# Reading a nanobody interface on a Por secretion system target, one substitution at a time

The target is a Por secretion system target protein from Chitinophaga, and the binder is a nanobody.

Target sequence: MDQWSFILVASQLAGIFSVGEKAYTIRQDGAYANRFEISVAGDKVRGPVILTVLNDQHIPVRIIPFEPSSFASAQKVQLTGLPSGKYIFNFSLTGKAGEKAFEIRQE

Starting nanobody: QVQLQESGGGLVQAGGSLRLSCAVSGSVSSPHYMGWYRQAPGKQREFVASIFDGGSTKYRDSVKGRFTISRDNAKNTVYLQMNSLKPEDTAVYYCNAIVRLAGGSGSFGNYWGQGTQVTVSS

Structure prediction before any mutation:
């Protein structure tokens, strides 16, 4: 089930579950559709980690850098101030990136 | 001070080619994201192509196979090679860049160029 949670919304993603021998998960909160939890499995994260959120016109609307060491625990993200709709999350881990789409609803 | 400058636009016959450039000045680091967008008179701006610093690219469906985006990090420049141009490609082309800002808490700046005109005659 967990590997399907970050594929379910974005069928056009390349199915990247590992970036440089590391796996990550982006989980949308079931109650708050603008809240997400990001986890990275494996050894300590090294190098830049950046989440880029693009709207349905492919325009970047949020860029969220993370300290690599912060992934000792799951990272929580809340995307306020964006219109409800479809967004593409580009998660860059150590220079390699995966993409996943989510429907965001502001409450 | 970060600035973006597009170049390479002009008038070309249908079937021809142009190469657009977007140079980023005033930044000490390579941009995280660079994109090309276009706007024809009376239409909304539309996405054309993008490239992330890791090399991942995307294209609007109507330009796939005709346009190629690339970057030269040594020059902080992104290119758009446009082949097999059609009259419907006529537009002002804008460069967008997302650049990490120095000295901050990991802040990014979102910058746009002034645009370069591409006109494709039939």
């Amino acid at each position: 089930m967990d590997q399907w949670s970050f594929i379910l919304v974005a069928s056009q993603l390349a199915g990247i579950f590992s970036v440089g021998e590391k796996a990550y998960t982006i989980r949308q909160d079931g109650a708050y559709a603008n809240r997400f939890e990001i986890s990275v499995a494996g050894d300590k994260v090294r190098g830049p980690v950046i989440l880029t959120v693009l709207n349905d016109q492919h325009i970047p609307v949020r860029i969220i850098p993370f300290e690599p060491s912060s992934f000792a625990s799951a990272q929580k993200v809340q995307l306020t101030g964006l219109p409800s709709g479809k967004y593409i999350f580009n998660f860059s881990l150590t220079g390699k990136a995966g993409e996943k789409a989510f429907e965001i609803r502001q409450e | 001070q970060v600035q973006l400058q597009e170049s390479g636009g002009g008038l070309v016959q249908a079937g021809g080619s142009l190469r657009l450039s977007c140079a980023v000045s005033g930044s000490v680091s390579s941009p995280h994201y660079m994109g090309w967008y276009r706007q024809a008179p009376g239409k909304q701006r539309e996405f054309v192509a993008s490239i992330f610093d890791g090399g991942s690219t995307k294209y609007r469906d109507s330009v796939k196979g005709r346009f190629t985006i690339s970057r030269d990090n040594a020059k902080n420049t992104v290119y758009l090679q446009m082949n097999s141009l059609k009259p419907e490609d006529t537009a002002v082309y804008y460069c967008n860049a997302i650049v990490r800002l120095a000295g901050g808490s990991g802040s990014f700046g979102n910058y746009w160029g002034q645009g370069t005109q591409v006109t494709v005659s039939s």

Every structure and every outcome below is computed: these are predicted changes in binding, and nobody has measured them. Residues are numbered sequentially along each chain shown.

## CDR1 at position 33, with a first look at CDR3

The first variant puts aspartate in place of Tyr33, in the nanobody's CDR1 loop. It is expected to be a much weaker binder than the starting design, which remains the reference. Tyr33 packs on the target's Leu54 and Pro60 and hydrogen-bonds to the backbone of His58. The model finds no reliable placement for Asp33, so its new contacts are unknown. A likely reason for the drop is that a small, charged side chain is a poor substitute for an aromatic ring beside leucine and proline.

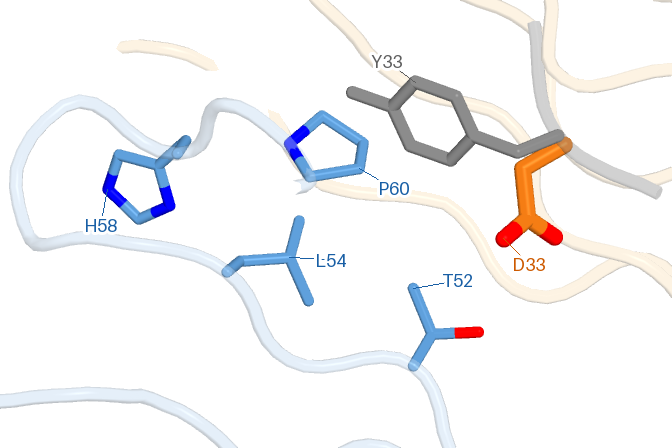
Close-up of aspartate in place of Tyr33, laid onto the earlier design's pose, with the old side chain in gray, the new one in orange and the target's Thr52, Leu54, His58 and Pro60 in blue. Throughout, dashed lines are the polar contacts of just the one model drawn; the text counts only contacts that most of the models share.

Next comes glutamate in place of Tyr33. Predicted affinity again decreases by a large margin, and the reference stands. Glutamate is longer than aspartate but carries the same negative charge, and its placement is just as uncertain. The extra length apparently does not make up for losing the ring that sat against Leu54 and Pro60.

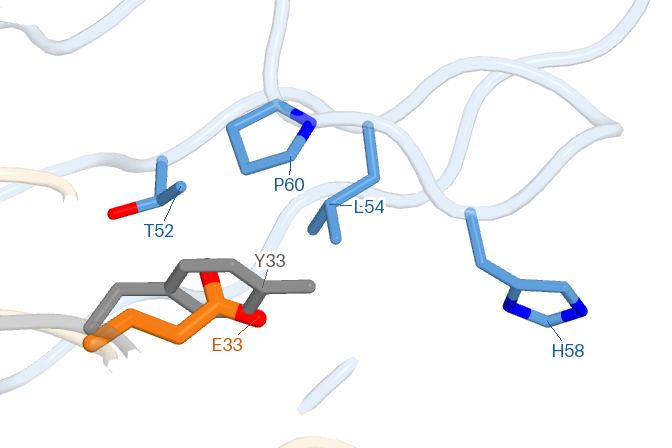
Close-up of glutamate in place of Tyr33, laid onto the earlier design's pose, near the target's Thr52, Leu54, His58 and Pro60.

A double variant follows: valine in place of Tyr33, and tyrosine in place of Phe108 in CDR3. This is expected to be a weaker binder, so neither substitution is kept. In the reference, Phe108 packs on the target's Ile50, Ile63 and Pro65. Valine is greasy but much smaller than tyrosine, while Tyr108 adds a polar hydroxyl in a greasy setting. Either could hurt; the pair cannot be separated here, and neither new side chain has a dependable modelled position.

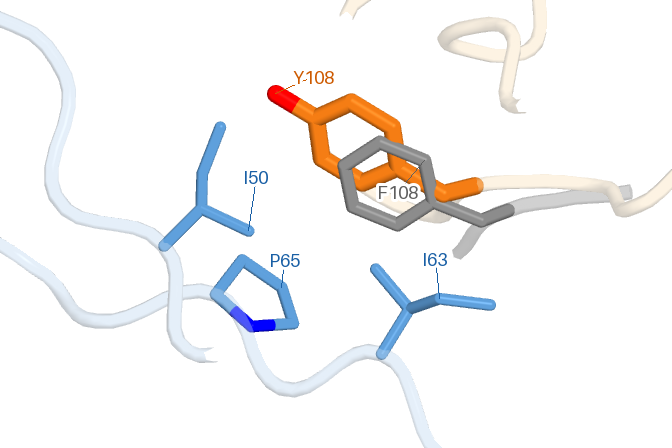
Close-up of tyrosine in place of Phe108, with the target's Ile50, Ile63 and Pro65.

## CDR2 at positions 52 and 58, and CDR1 at position 32

Two CDR2 substitutions now come together: isoleucine in place of Phe52 and asparagine in place of Lys58. Predicted affinity decreases sharply, and the reference is unchanged. Phe52 packs on the target's Thr52 and Asn90, while Lys58 forms a salt bridge with Glu99. The variant gives up an aromatic ring and a positive charge at once, and either loss could matter. Its own contacts are not resolved well enough to divide the blame.

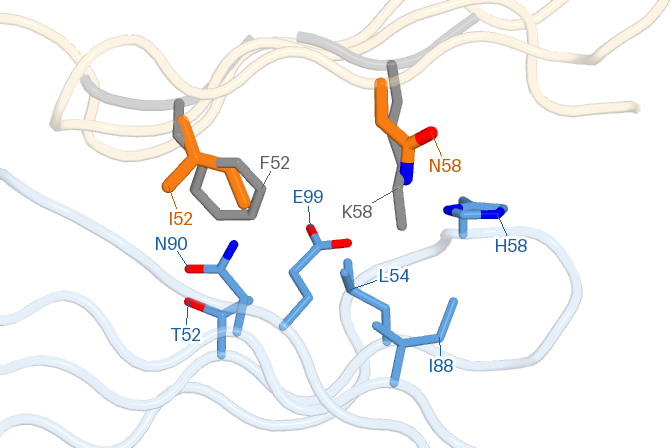
Close-up of isoleucine in place of Phe52 and asparagine in place of Lys58, with the target's Thr52, Leu54, His58, Ile88, Asn90 and Glu99.

Back in CDR1, phenylalanine takes the place of His32. The result is a weaker predicted binder, and histidine stays. His32 packs on the target's Ile50 and hydrogen-bonds to Thr52. Phenylalanine can offer a greasy surface but has no side-chain group for that hydrogen bond, which may explain the loss. The model is unsure where Phe32 goes.

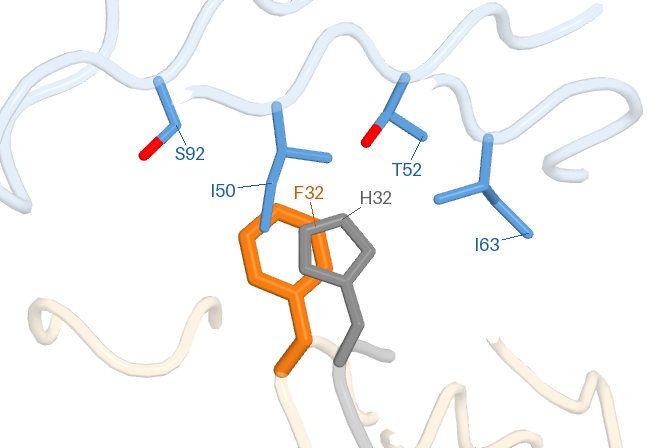
Close-up of phenylalanine in place of His32, with the target's Ile50, Thr52, Ile63 and Ser92.

Position 58 is then tested alone, with tyrosine in place of Lys58. This variant is expected to be a much weaker binder, and lysine is retained. Tyrosine is large and can hydrogen-bond, but it lacks the positive charge that pairs with the target's Glu99. Losing that pairing is the simplest explanation, though the new side chain's position is too uncertain to confirm it.

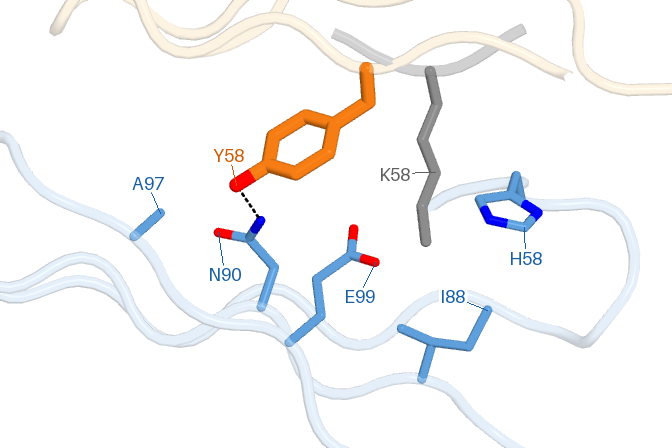
Close-up of tyrosine in place of Lys58, with the target's His58, Ile88, Asn90, Ala97 and Glu99.

## CDR3 at positions 108, 104 and 106

Histidine in place of Phe108 is the next single substitution. Predicted affinity decreases, and the reference holds. Of the three target residues that Phe108 touches, His108 keeps only Ile63, losing Ile50 and Pro65. Histidine is aromatic but more polar than phenylalanine, which probably suits this greasy patch less well.

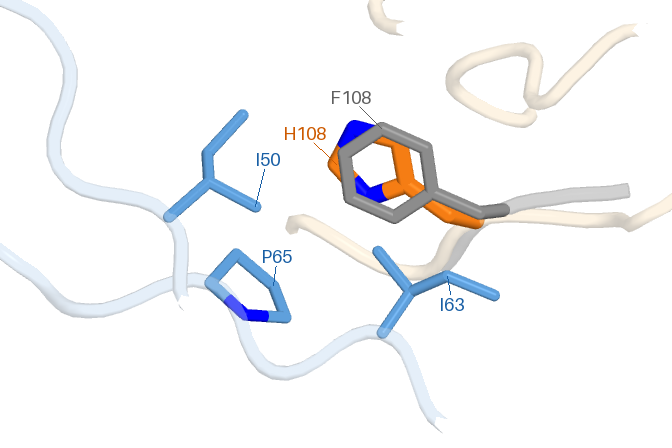
Close-up of histidine in place of Phe108, with the target's Ile50, Ile63 and Pro65.

Another pair combines aspartate in place of Tyr33 with isoleucine in place of Phe108. It is expected to be a far weaker binder, and both are dropped. Asp33 alone already gave a large predicted loss, so this result says little about Ile108. No trustworthy contacts are available for either residue.

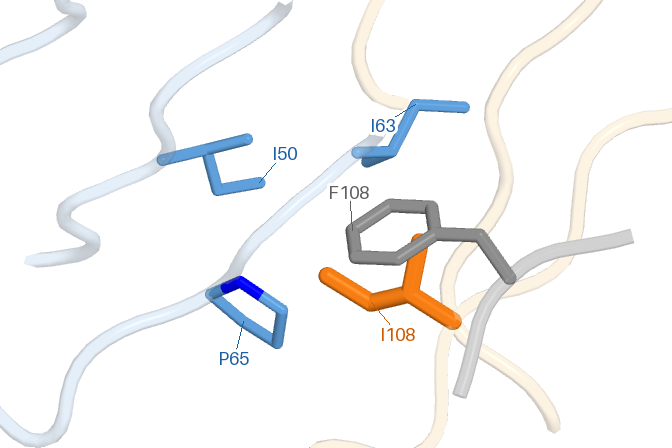
Close-up of isoleucine in place of Phe108, with the target's Ile50, Ile63 and Pro65.

Further along CDR3, proline replaces Gly104 and tyrosine replaces Gly106. Together they are expected to make a stronger binder, and this variant becomes the new reference. Gly106 had only a marginal contact with the target's Pro65; Tyr106 packs on Pro48, Pro65 and Phe66. Residue 104 has no steady contact before or after. The binder's Asn110 also comes to pack on Ile63. The added aromatic surface is a plausible source of the gain, but proline's share is untested.

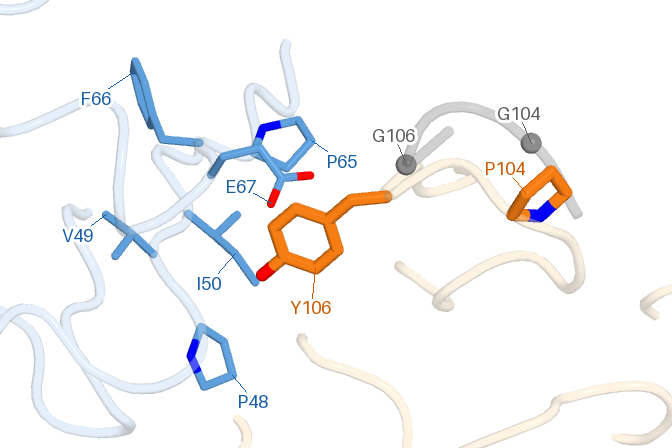
Close-up of tyrosine in place of Gly106 and proline in place of Gly104, with the target's Pro48, Val49, Ile50, Pro65, Phe66 and Glu67.

## CDR1 revisited, alongside CDR3

With Pro104 and Tyr106 in place, phenylalanine replaces Tyr33. Predicted affinity increases, and Phe33 is carried forward in the new reference. The ring still packs on the target's Leu54 and Pro60. Tyrosine's earlier hydrogen bond to His58 was already absent from the modelled reference, so removing the hydroxyl may cost little and leave a better match to greasy neighbors. Elsewhere, the binder's Trp112 gains Ile59, while Tyr106 loses Pro48 and Asn110 loses Ile63.

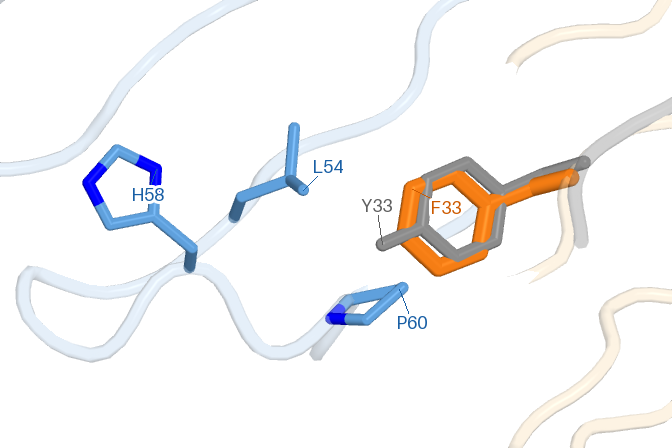
Close-up of phenylalanine in place of Tyr33, with the target's Leu54, His58 and Pro60.

A CDR1 and CDR3 pair follows: phenylalanine in place of His32 and leucine in place of Asn110. The variant is expected to be a weaker binder, so the reference keeps both original residues. Phe32 packs on Ile50 and Ser92 but loses histidine's hydrogen bond to Thr52. Leu110 packs on Pro60 and Ile63 but loses asparagine's hydrogen bond to the backbone of Pro60. More greasy contact does not appear to repay two lost polar links, although their separate costs are unknown.

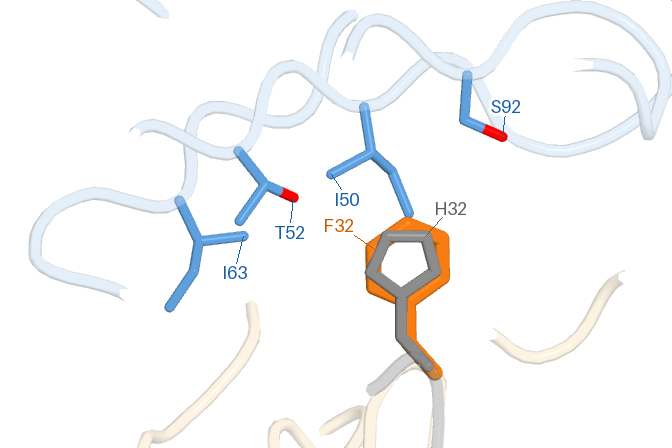
Close-up of phenylalanine in place of His32, with the target's Ile50, Thr52, Ile63 and Ser92.

Leucine in place of Phe108 comes next, by itself. Predicted affinity decreases, and phenylalanine stays. Leu108 still packs on Ile50, Ile63 and Pro65, and Asn110 even gains Ile63, so the list of contacts does not account for the loss. Leucine's smaller, non-aromatic side chain may simply fill the site less well.

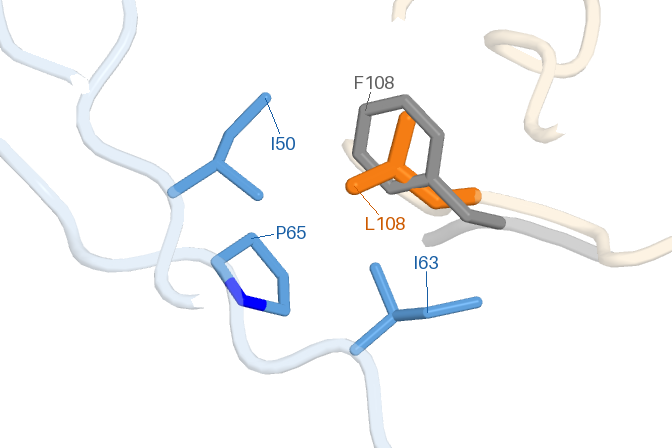
Close-up of leucine in place of Phe108, with the target's Ile50, Ile63 and Pro65.

## CDR2 position 52 and its neighbors

Leucine now replaces Phe52 while tyrosine replaces Phe108. The combination is expected to bind much more weakly, and the reference is unchanged. Leu52 is left with only slight contact with the target's Asn90 and Ala97, whereas Tyr108 keeps all three of phenylalanine's partners. Tyr106 also picks up Pro68. The contacts point toward the lost ring at position 52, but the pair does not prove it.

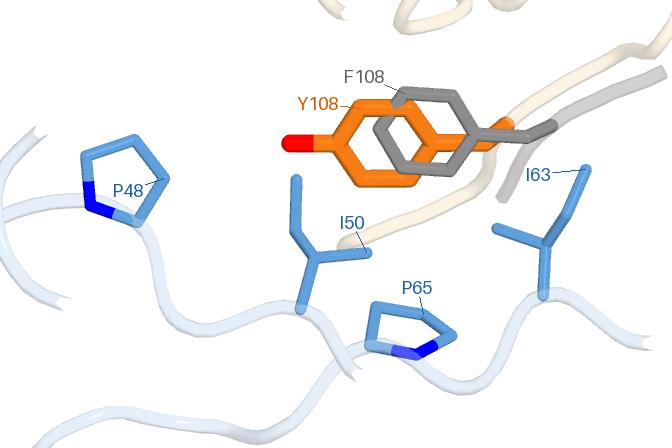
Close-up of tyrosine in place of Phe108, with the target's Pro48, Ile50, Ile63 and Pro65.

A related pair uses isoleucine in place of Phe52 and leucine in place of Phe108. Again the predicted loss is large, and neither is kept. Leu108 alone gave a plain loss, so Ile52 may add to the damage; both changes remove an aromatic ring. Without a reliable placement for either side chain, the contacts cannot settle it.

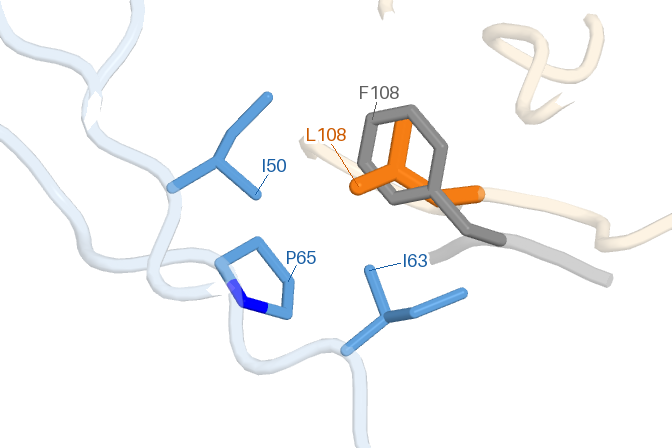
Close-up of leucine in place of Phe108, with the target's Ile50, Ile63 and Pro65.

Phenylalanine in place of His32 returns, this time with methionine in place of Tyr106. This is expected to be a weaker binder, and the reference survives. Met106 keeps tyrosine's contacts with Ile50 and Pro65, and Phe32 keeps Ile50. What disappears is histidine's hydrogen bond to Thr52, a possible cause, though methionine's lack of a ring could also contribute.

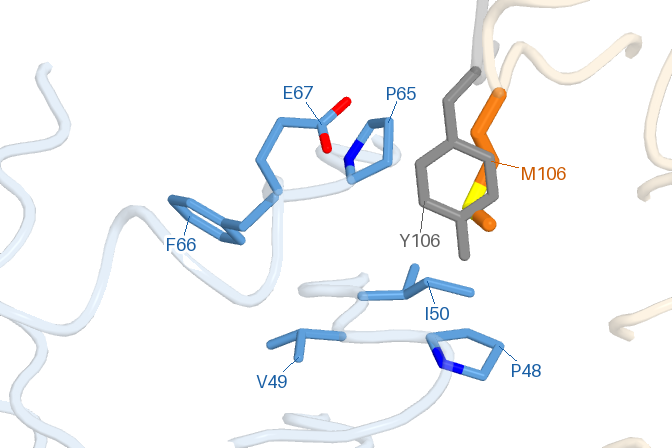
Close-up of methionine in place of Tyr106, with the target's Pro48, Val49, Ile50, Pro65, Phe66 and Glu67.

Aspartate in place of Phe52 tests a charge in CDR2. Predicted affinity falls steeply, and phenylalanine remains. Asp52 hydrogen-bonds to Asn90 and packs on Ala97, but it sits near Glu99, which is also negative. That repulsion, together with the lost ring, probably outweighs the new contacts, which include a hydrogen bond from the binder's Asp53 to Ser92. Ile98 gains Thr52, and Tyr106 trades Pro65 for Glu67.

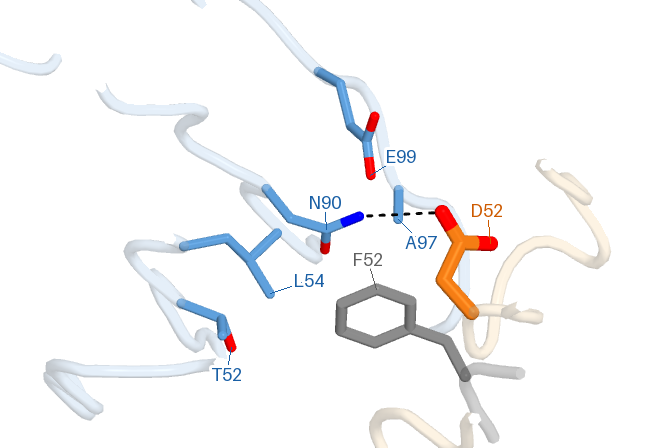
Close-up of aspartate in place of Phe52, with the target's Thr52, Leu54, Asn90, Ala97 and Glu99.

Tryptophan in place of Phe52 is paired with valine in place of Ile98, in CDR3. The variant is expected to be a stronger binder, and both substitutions enter the new reference. Trp52 keeps Thr52 and Asn90 and adds Leu54, while Val98 retains isoleucine's packing on Pro60 and Ile63. His32 loses its hydrogen bond to Thr52. Tryptophan's larger aromatic surface is a reasonable explanation, but valine's contribution is not isolated.

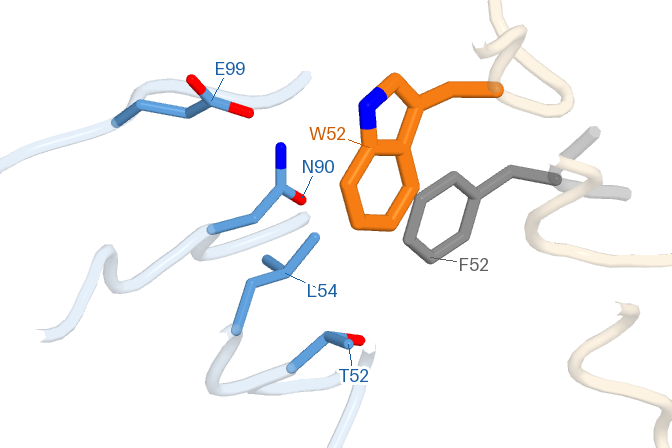
Close-up of tryptophan in place of Phe52, with the target's Thr52, Leu54, Asn90 and Glu99.

Alanine then replaces Trp52. This is expected to be a much weaker binder, so tryptophan stays. Ala52 has only faint contact with Asn90 and Ala97. His32 gains Pro48, and Asp53 gains Ser92 and Gly95, while Lys58 loses His58. Those gains evidently do not compensate for removing nearly all of the large side chain.

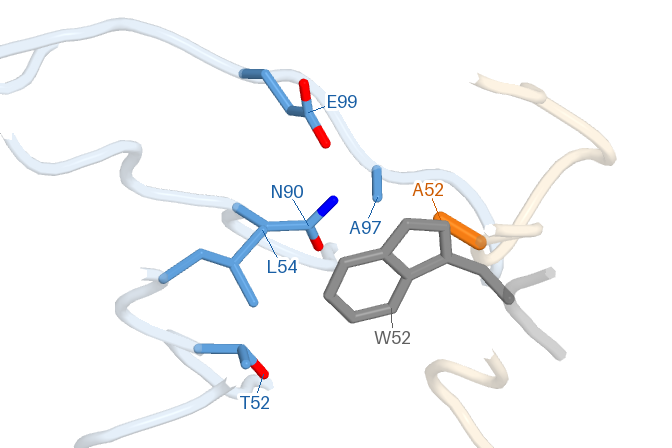
Close-up of alanine in place of Trp52, with the target's Thr52, Leu54, Asn90, Ala97 and Glu99.

The last variant joins leucine in place of Thr57, in CDR2, with aspartate in place of Val98. Predicted affinity drops heavily, and the reference is retained. Thr57 has no steady target contact, whereas Val98 packs on Pro60 and Ile63. A negative charge beside those greasy residues is a plausible problem, but the two substitutions were not separated and neither has a clear modelled pose.

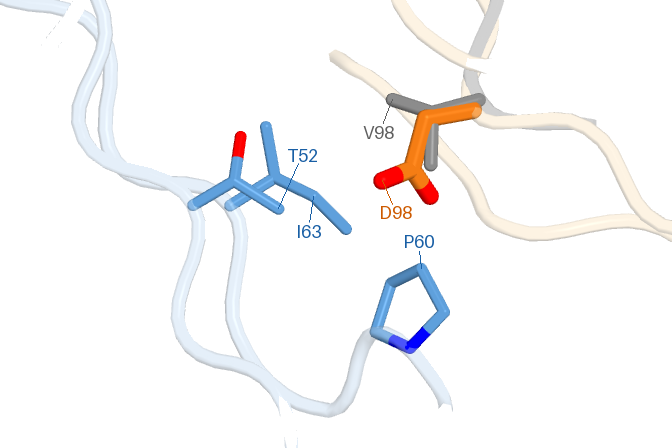
Close-up of aspartate in place of Val98, laid onto the earlier design's pose, with the target's Thr52, Pro60 and Ile63.

The overall best is therefore the variant carrying Phe33, Trp52, Val98, Pro104 and Tyr106, expected to be a much stronger binder than the starting nanobody.

Final nanobody: QVQLQESGGGLVQAGGSLRLSCAVSGSVSSPHFMGWYRQAPGKQREFVASIWDGGSTKYRDSVKGRFTISRDNAKNTVYLQMNSLKPEDTAVYYCNAVVRLAGPSYSFGNYWGQGTQVTVSS

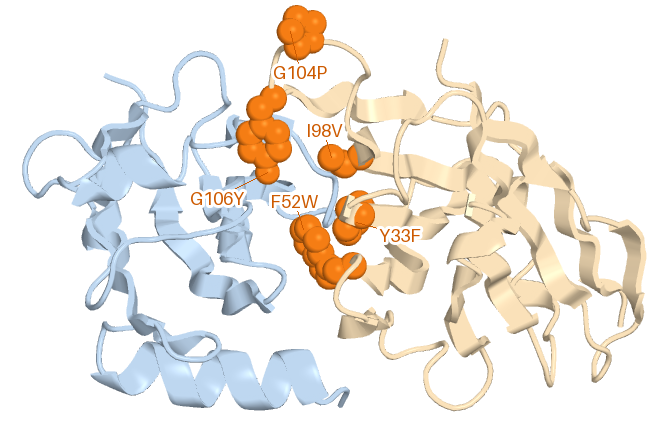
The whole final complex, with the target in pale blue, the binder in pale orange and the side chains that differ from the start shown as orange spheres.

## What this target wants from a binder

The predictions favor a broad greasy and aromatic surface with a few polar contacts around it. At position 33, phenylalanine suits the target's Leu54 and Pro60 best among the residues tried; acids are strongly disfavored, and valine did poorly in a pair. At position 52, a large aromatic side chain looks most important. Tryptophan reaches Thr52, Leu54 and Asn90, while alanine and aspartate each bring large predicted losses, as do the pairs containing leucine or isoleucine.

In CDR3, phenylalanine at 108 is favored against Ile50, Ile63 and Pro65. Histidine and leucine are each weaker alone; tyrosine and isoleucine appeared only in losing pairs, so their own effects are less certain. Tyrosine at 106 looks useful near Pro48, Ile50 and Pro65, though it arrived with Pro104. A compact greasy residue at 98 fits beside Pro60 and Ile63, and aspartate there is best avoided, with the caution that it was tested only in a pair.

Among the polar positions, histidine at 32 is preferred over phenylalanine, even though its hydrogen bond to Thr52 is absent from the final model. Lysine at 58 is strongly preferred over tyrosine. It begins by pairing with Glu99 and ends packed on His58, so its exact role is less settled than its value. Asparagine at 110, which hydrogen-bonds to the backbone of Pro60, is worth keeping until leucine is tested there alone.

Overall, the predictions advise against negative charge at positions 33 and 52, and against trading large aromatic side chains for small ones where they cover the target's greasy surface.